Substitutions in a minibinder against a flavin reductase-like protein

The starting design was a 63-residue minibinder with a long N-terminal loop and three helices, set against a flavin reductase-like, FMN-binding protein from Pseudomonadota. All structures and binding changes described here are a model's predictions, not experimental observations.

Target sequence: MTNTVDIAQQLKQAMRGVAATVTIVTTGGDGAAAAPCALTASSFTSVALDPPTVLVCINRRASIHASITGRRRFCVNALRSCHVPLALACSTTGSDARFAHDAWRTDAATGLPYLENAQTSFFCDTLEQVEVGSHSILVGRVTRVAMSVDVNPLMYVNGAFAAVRSLPSDAGGG

Starting binder sequence: MKNFENFDFMFDFFGEDVKEEIKELYKKYKDEDEFRKQLHKLLKKHFGIPDEEIEEALDMIFN

The binder's loop lay across the target, with F7, F9 and M10 against target T92, D12 hydrogen-bonded to target H135, and F13 against target Y156 and F161. Binder F47, in helix 2, met the same aromatic pair. Helix 3 brought binder E53, E56, A57, M60 and I61 alongside the target helix bearing P85, L88 and A89. This design was the first lead, and each step was made from and compared with the current lead.

1. The first step changed I to K at position 49 and I to L at position 61. Loop residue I49 had touched target V84, and I61 had touched target A89 and T92. The pair was strongly disfavored by the calculation, and no reliable bound arrangement emerged. A charge at a nonpolar contact may have been costly, but neither substitution was tested alone.

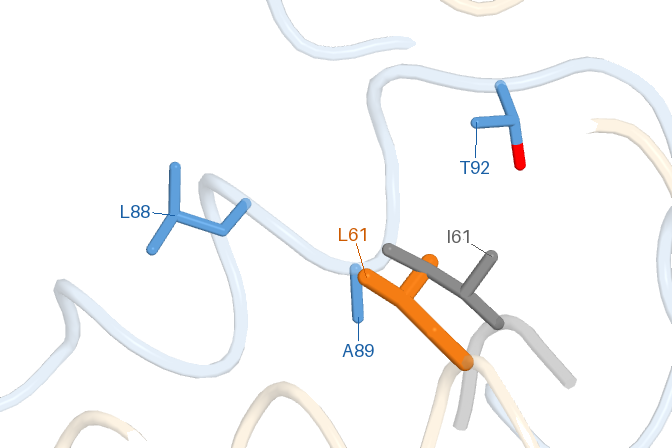
I to L at position 61 near target L88, A89 and T92, with the old side chain gray, the new one orange and target residues blue. Dashes in these pictures mark polar contacts in a single prediction; the text follows the consensus of the predictions, so the two can differ.

2. This step changed K to E at position 27, which had no steady target contact, and M to I at position 60. M60 had touched target P85, L86, A89 and R98 and made a backbone hydrogen bond with S95. Predicted binding was essentially unchanged, and the lead stayed. The pose shifted, but I60 still met target L86, A89 and R98, suggesting that another aliphatic side chain could serve here.

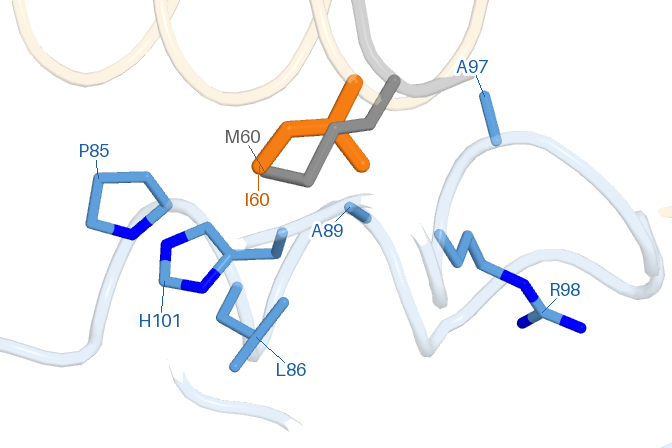
M to I at position 60, with target P85, L86, A89 and R98.

3. The substitution was F to M at position 13, where the loop residue had contacted target V22, T40, Y156 and F161. The variant was predicted to bind about as well and was not kept. M13 made no lasting target contact, so the contacts do not explain why losing the ring cost so little.

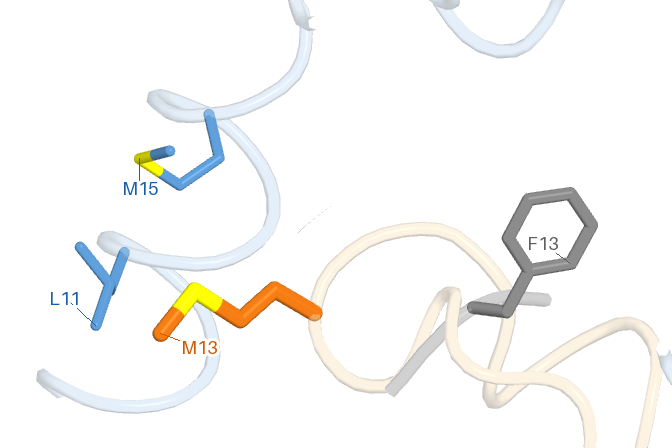
F to M at position 13 near target L11 and M15, with the old binder laid onto the new pose.

4. Next came G to R at position 15, a loop site with no steady partner on the target. The calculation was indifferent, and glycine stayed. R15 lay against target G159 and hydrogen-bonded to its backbone, but also approached target R16. Repulsion between the positive charges may have offset the new bond.

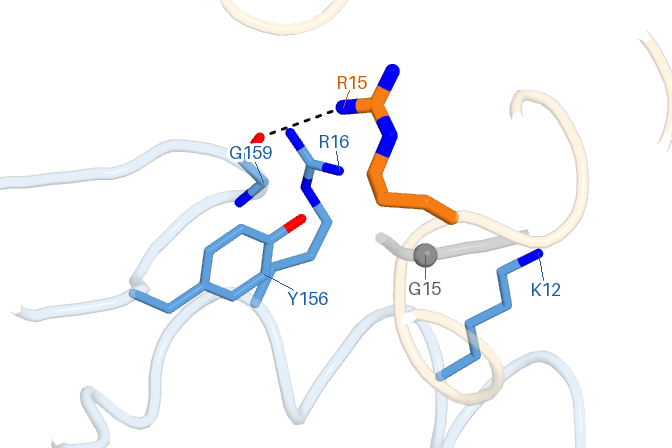
G to R at position 15, with target K12, R16, Y156 and G159.

5. In helix 3, A to I at position 57 replaced a methyl group that had rested against target P85 and L88. This was predicted to weaken binding greatly, and the model could not place the binder with confidence. The likely reason is steric: where two helices meet closely, an alanine site may have no room for a branched side chain.

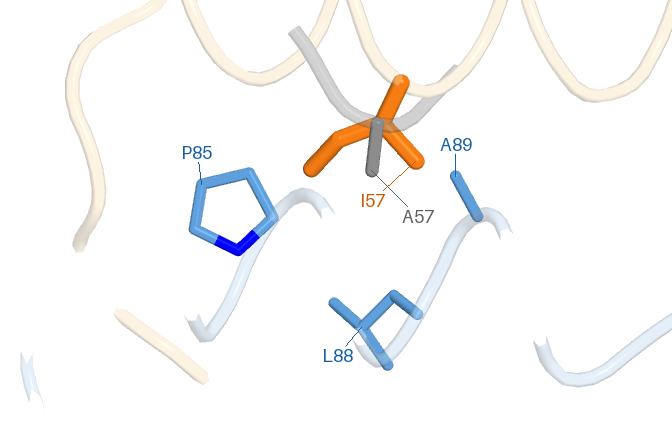
A to I at position 57, with target P85, L88 and A89.

6. Two loop substitutions came together, D to N at position 8 and D to E at position 12. D8 had only grazed target N59 and R61, while D12 had hydrogen-bonded to target H135. Expected affinity hardly moved, and neither was retained. N8 formed a backbone-to-backbone hydrogen bond with target S91, and E12 bonded to both N59 and H135. Binder F13 lost its hold on target T40 and Y156, perhaps cancelling these gains.

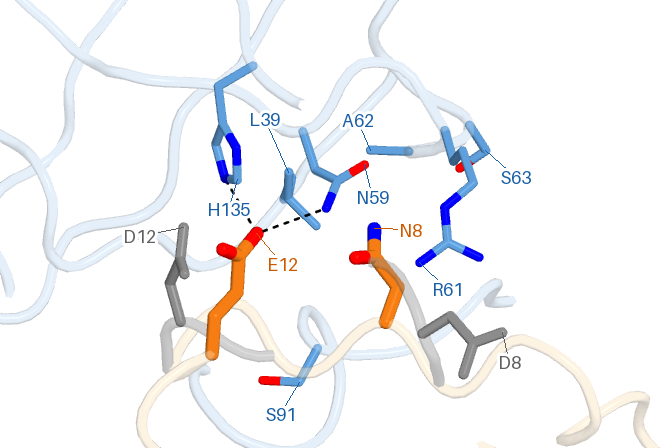
D to E at position 12 and D to N at position 8, with target N59, R61, S91 and H135.

7. In helix 1, E to Q at position 16 neutralized a side chain that had lain against target K12. The effect was computed to be negligible, leaving the lead unchanged. Q16 had no steady target contact, which suggests that the original one contributed little.

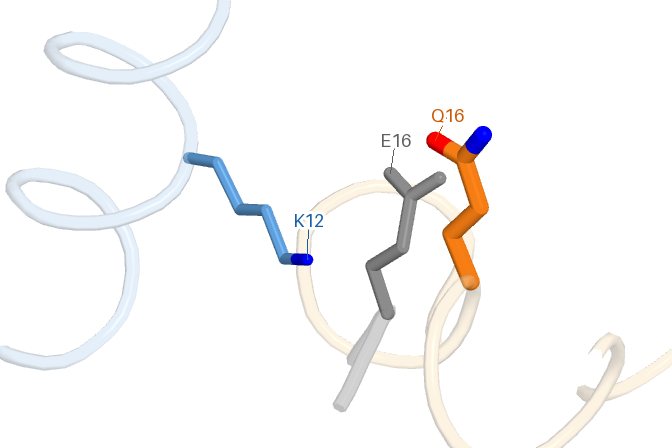
E to Q at position 16, with target K12.

8. The next substitution was M to E at position 10, where methionine had rested on target S91 and T92. It was predicted to strengthen binding, and the variant became the current lead. E10 hydrogen-bonded to target N59 and the pose shifted. Binder F11 took over from F13 at target T40 and Y156, and binder N6 gained a backbone hydrogen bond with target T93. A carboxylate plausibly suited these polar surroundings, although the benefit may have come from the wider rearrangement.

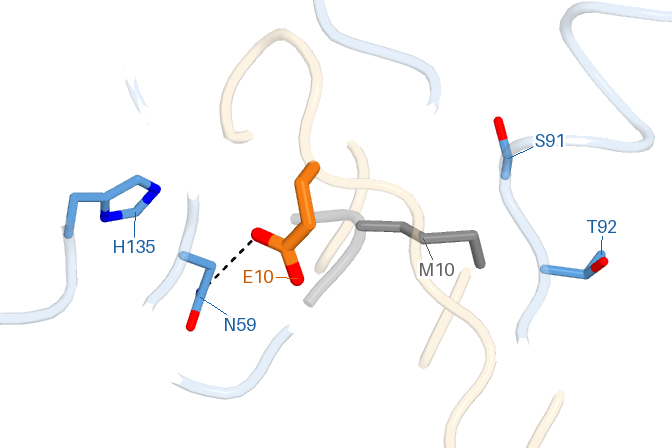
M to E at position 10, with target N59, S91, T92 and H135.

9. In helix 3, E to L at position 53 altered a residue touching target P85. The calculation showed no real preference, so the lead stayed. L53 still touched P85, while the contacts of binder E10 with target N59 and binder M60 with target H101 disappeared. Greater hydrophobicity here apparently offered no net advantage.

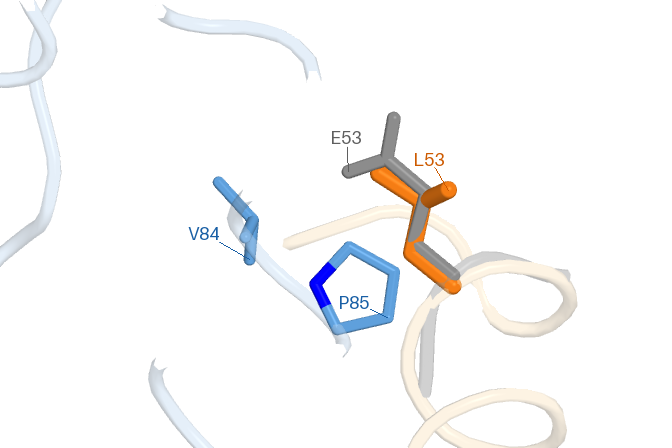
E to L at position 53, with target V84 and P85.

10. This step combined N to H at position 6 with A to L at position 57. N6 had made a backbone hydrogen bond with target T93, and A57 had sat against target P85 and L88. The variant was predicted to bind far worse, with no dependable pose. Crowding at position 57 would agree with step 5, though the histidine may also have contributed.

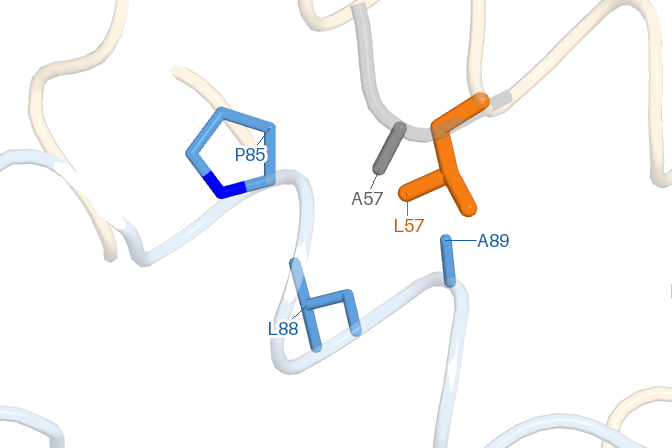
A to L at position 57, with target P85, L88 and A89.

11. The substitutions were F to V at position 47 and E to V at position 56. F47 had touched target L88, Y156 and F161, and E56 had touched target P85. Together they were expected to reduce affinity and were dropped. V56 still met target P85, but V47 reached only F161, and binder E10 lost target N59. Valine was probably too short to span the hydrophobic patch as the ring had, although its effect was not isolated.

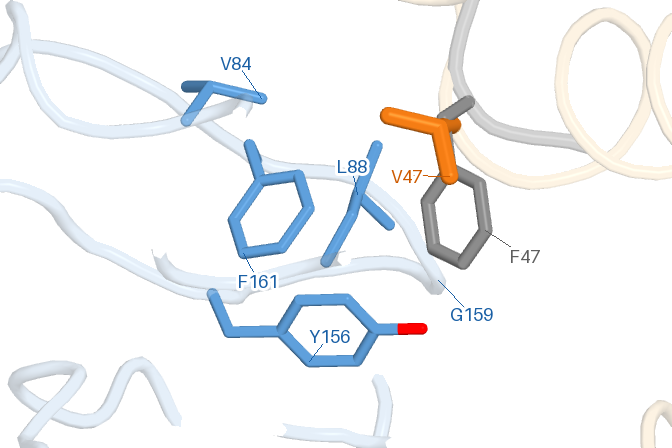
F to V at position 47, with target L88, Y156 and F161.

12. The loop received E to T at position 10 and F to Q at position 13. In the current lead, E10 hydrogen-bonded to target N59, and F13 lay against target L11, K12 and M15. Predicted binding stayed about level, and the pair was not adopted. T10 only brushed target L39 and S91, while Q13 hydrogen-bonded to target H135. Either the new bond compensated, or the lost contacts mattered little.

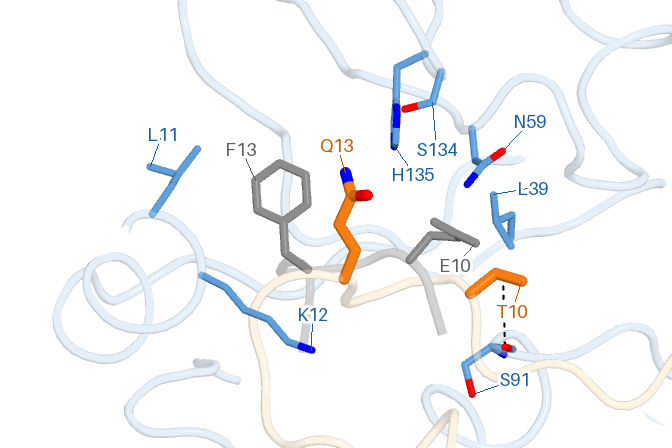
F to Q at position 13 and E to T at position 10, with target L11, K12, L39, N59, S91 and H135.

13. This step paired F to V at position 11 with A to I at position 57. F11 had contacted target T40, A41, S42, Y156 and F161, and A57 had contacted target P85 and L88. The combination was computed to be highly unfavorable and gave no trustworthy pose. Since I57 alone had done the same to the starting design, the result said little about position 11.

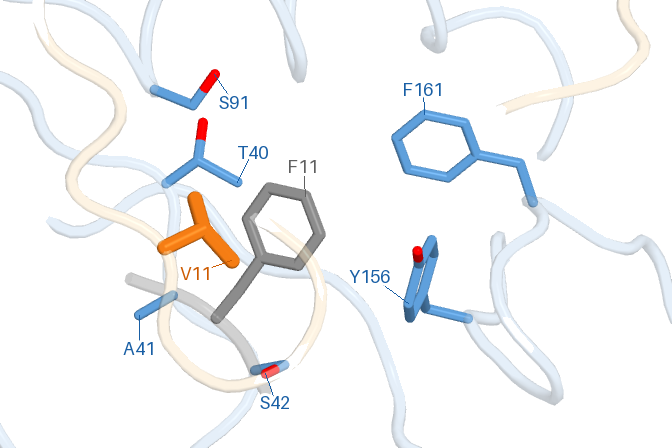
F to V at position 11, with target T40, A41, S42, Y156 and F161.

14. Here F to Y at position 9 accompanied A to I at position 57. F9 had touched target L88 and S91, and A57 target P85 and L88. A large reduction in affinity was expected. In a shifted pose, Y9 hydrogen-bonded to target R61 and I57 additionally reached A89, while the bonds from binder N6 to target T93 and binder E10 to target N59 were lost. The larger residue at 57 may have fitted only by displacing the binder.

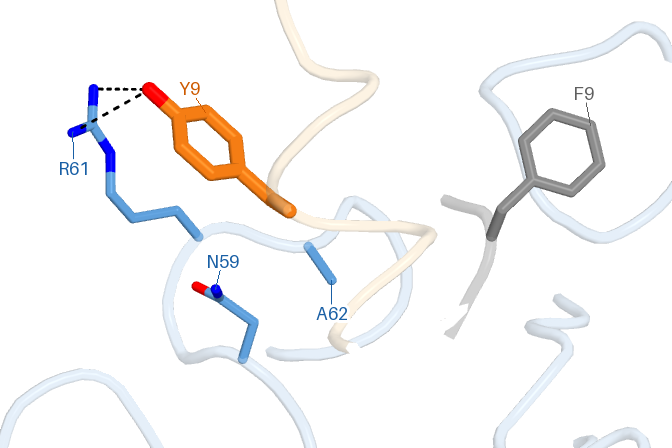
F to Y at position 9 near target N59, R61 and A62, with the old binder laid onto the new pose.

15. The next pair was D to M at position 12 and F to Q at position 14. D12 had hydrogen-bonded to target Y156, and F14 had touched target K12, M15, R16 and Y156. The calculation neither favored nor disfavored the change, and the lead stayed. M12 settled against target M15, A20 and S42, while Q14 bonded to the backbone of target M15 and G159. Nonpolar contacts and hydrogen bonds seem to have been traded about evenly.

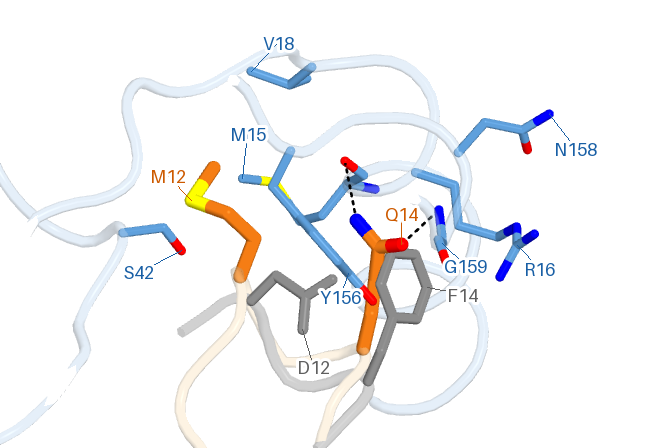
F to Q at position 14 and D to M at position 12, with target M15, R16, S42, Y156 and G159.

16. Two helical sites changed, D to E at position 17 and E to F at position 53. D17 had formed a salt bridge with target K12, and E53 had touched target P85. The variant was predicted to bind worse and was set aside. E17 paired with target R16 instead, and F53 touched both V84 and P85. These contacts do not readily explain the loss.

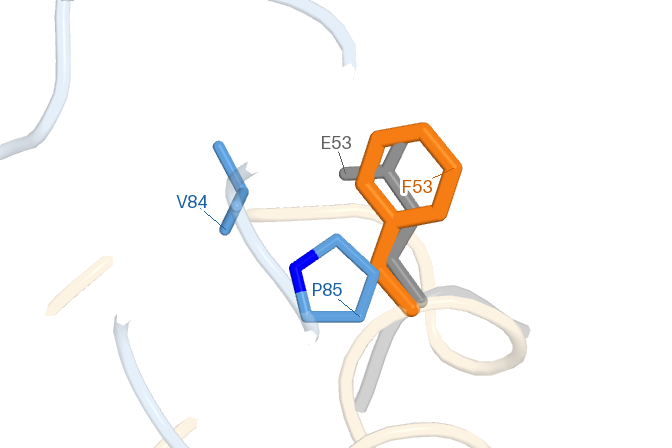
E to F at position 53, with target V84 and P85.

17. This step made D to E at position 8 and F to G at position 11. D8 had touched target T93 and shared a backbone hydrogen bond with S91, while F11 had contacted target T40, A41, S42, Y156 and F161. The pair was favored by the calculation and joined E10 in the current lead. E8 bonded backbone to backbone with target T93, and G11 scarcely met the target. Binder E10 exchanged target N59 for hydrogen bonds with S63, and binder F14 now lay against target T40, Y156 and F161. Glycine's flexibility may have let the loop settle better, but neither substitution can be credited alone.

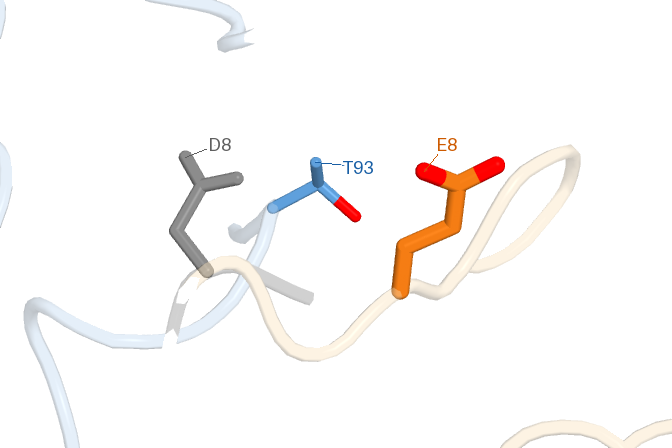
D to E at position 8 near target T93, with the old binder laid onto the new pose.

18. The substitutions were D to E at position 12 and M to H at position 60. D12 had hydrogen-bonded to target N59 and H135, and M60 had touched target P85, L86, A89, R98 and H101. They were predicted to weaken binding sharply. E12 had no steady contact, H60 kept only target A89 and H101, and binder E8 lost its bonds to target T93. A rigid, polar ring may suit this site less than methionine or isoleucine. E12, though tolerated in step 6, could also have been costly in the rearranged loop.

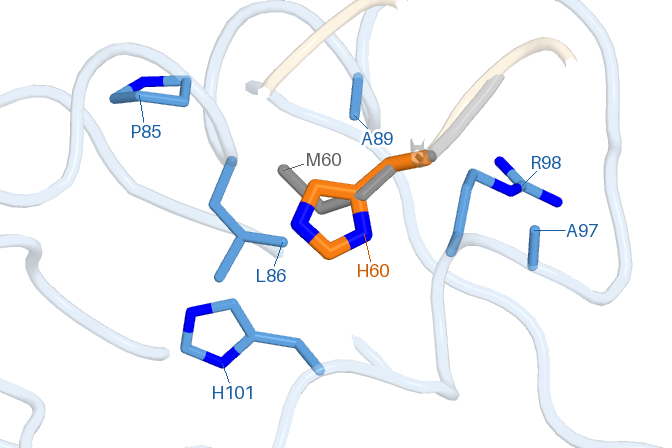
M to H at position 60, with target P85, L86, A89, R98 and H101.

19. This step combined E to Q at position 8 with A to Q at position 57. E8 had made backbone hydrogen bonds with target T93, and A57 had rested on target P85 and L88. The calculation disfavored the pair heavily. Q8 kept the backbone-to-backbone bond, whereas Q57 left target P85 and lay against L88 and A89. Binder N3 and N6 also lost their contacts with target S95 and T93. Excess bulk at position 57 was again the likeliest cause, though not isolated here.

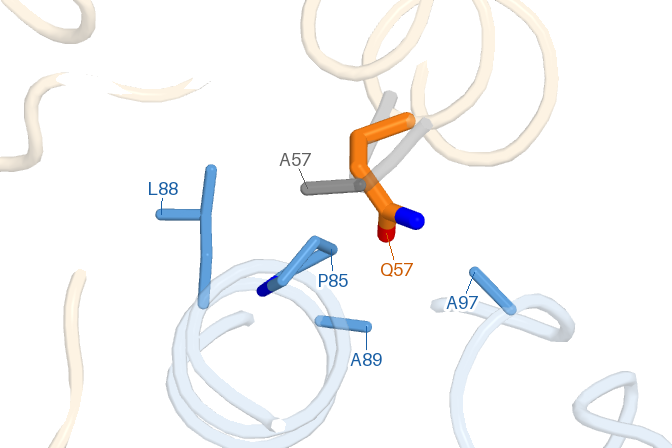
A to Q at position 57, with target P85, L88, A89 and A97.

The best design overall was the lead from step 17, carrying D to E at position 8, M to E at position 10 and F to G at position 11. It was predicted to bind far better than the starting design, and its interface was modelled with confidence.

Final binder sequence: MKNFENFEFEGDFFGEDVKEEIKELYKKYKDEDEFRKQLHKLLKKHFGIPDEEIEEALDMIFN

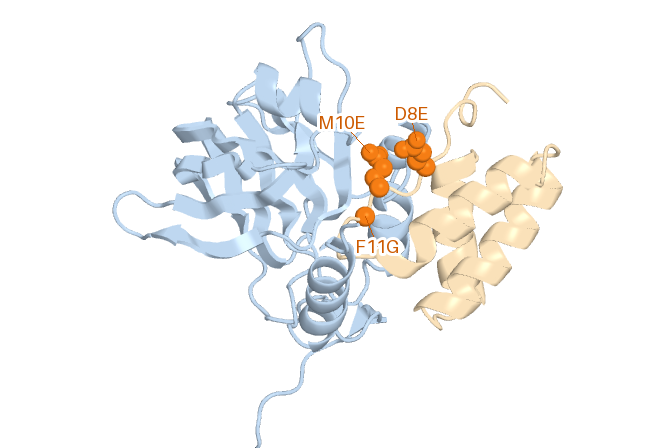
The whole final complex, with the target pale blue, the binder pale orange and the side chains that differ from the start as orange spheres.

Against this target, the predictions favored a close, largely nonpolar fit along the helix bearing target P85, L88 and A89. Binder position 57 did best as alanine, since every variant with isoleucine, leucine or glutamine there was strongly disfavored. Position 60 accepted methionine or isoleucine. Paired substitutions gave less direct support for keeping an aromatic ring at 47, against target L88, Y156 and F161, and isoleucines at 49 and 61.

In the binder's loop, the predictions favored glutamate at 10, finally bonded to target S63, and the combination of glutamate at 8 with glycine at 11, with backbone hydrogen bonds to target S91 and T93. In that arrangement, binder D12 bonded to target N59 and H135, F14 covered the target's aromatic pair, and D17 in helix 1 paired with target K12 and R16. Individual phenylalanines at 11, 13 and 14 could be replaced in some settings, probably because the loop could rearrange. The clearest thing to avoid was bulk at 57, followed, less certainly, by histidine at 60, lysine at 49, a small side chain at 47 and phenylalanine at 53.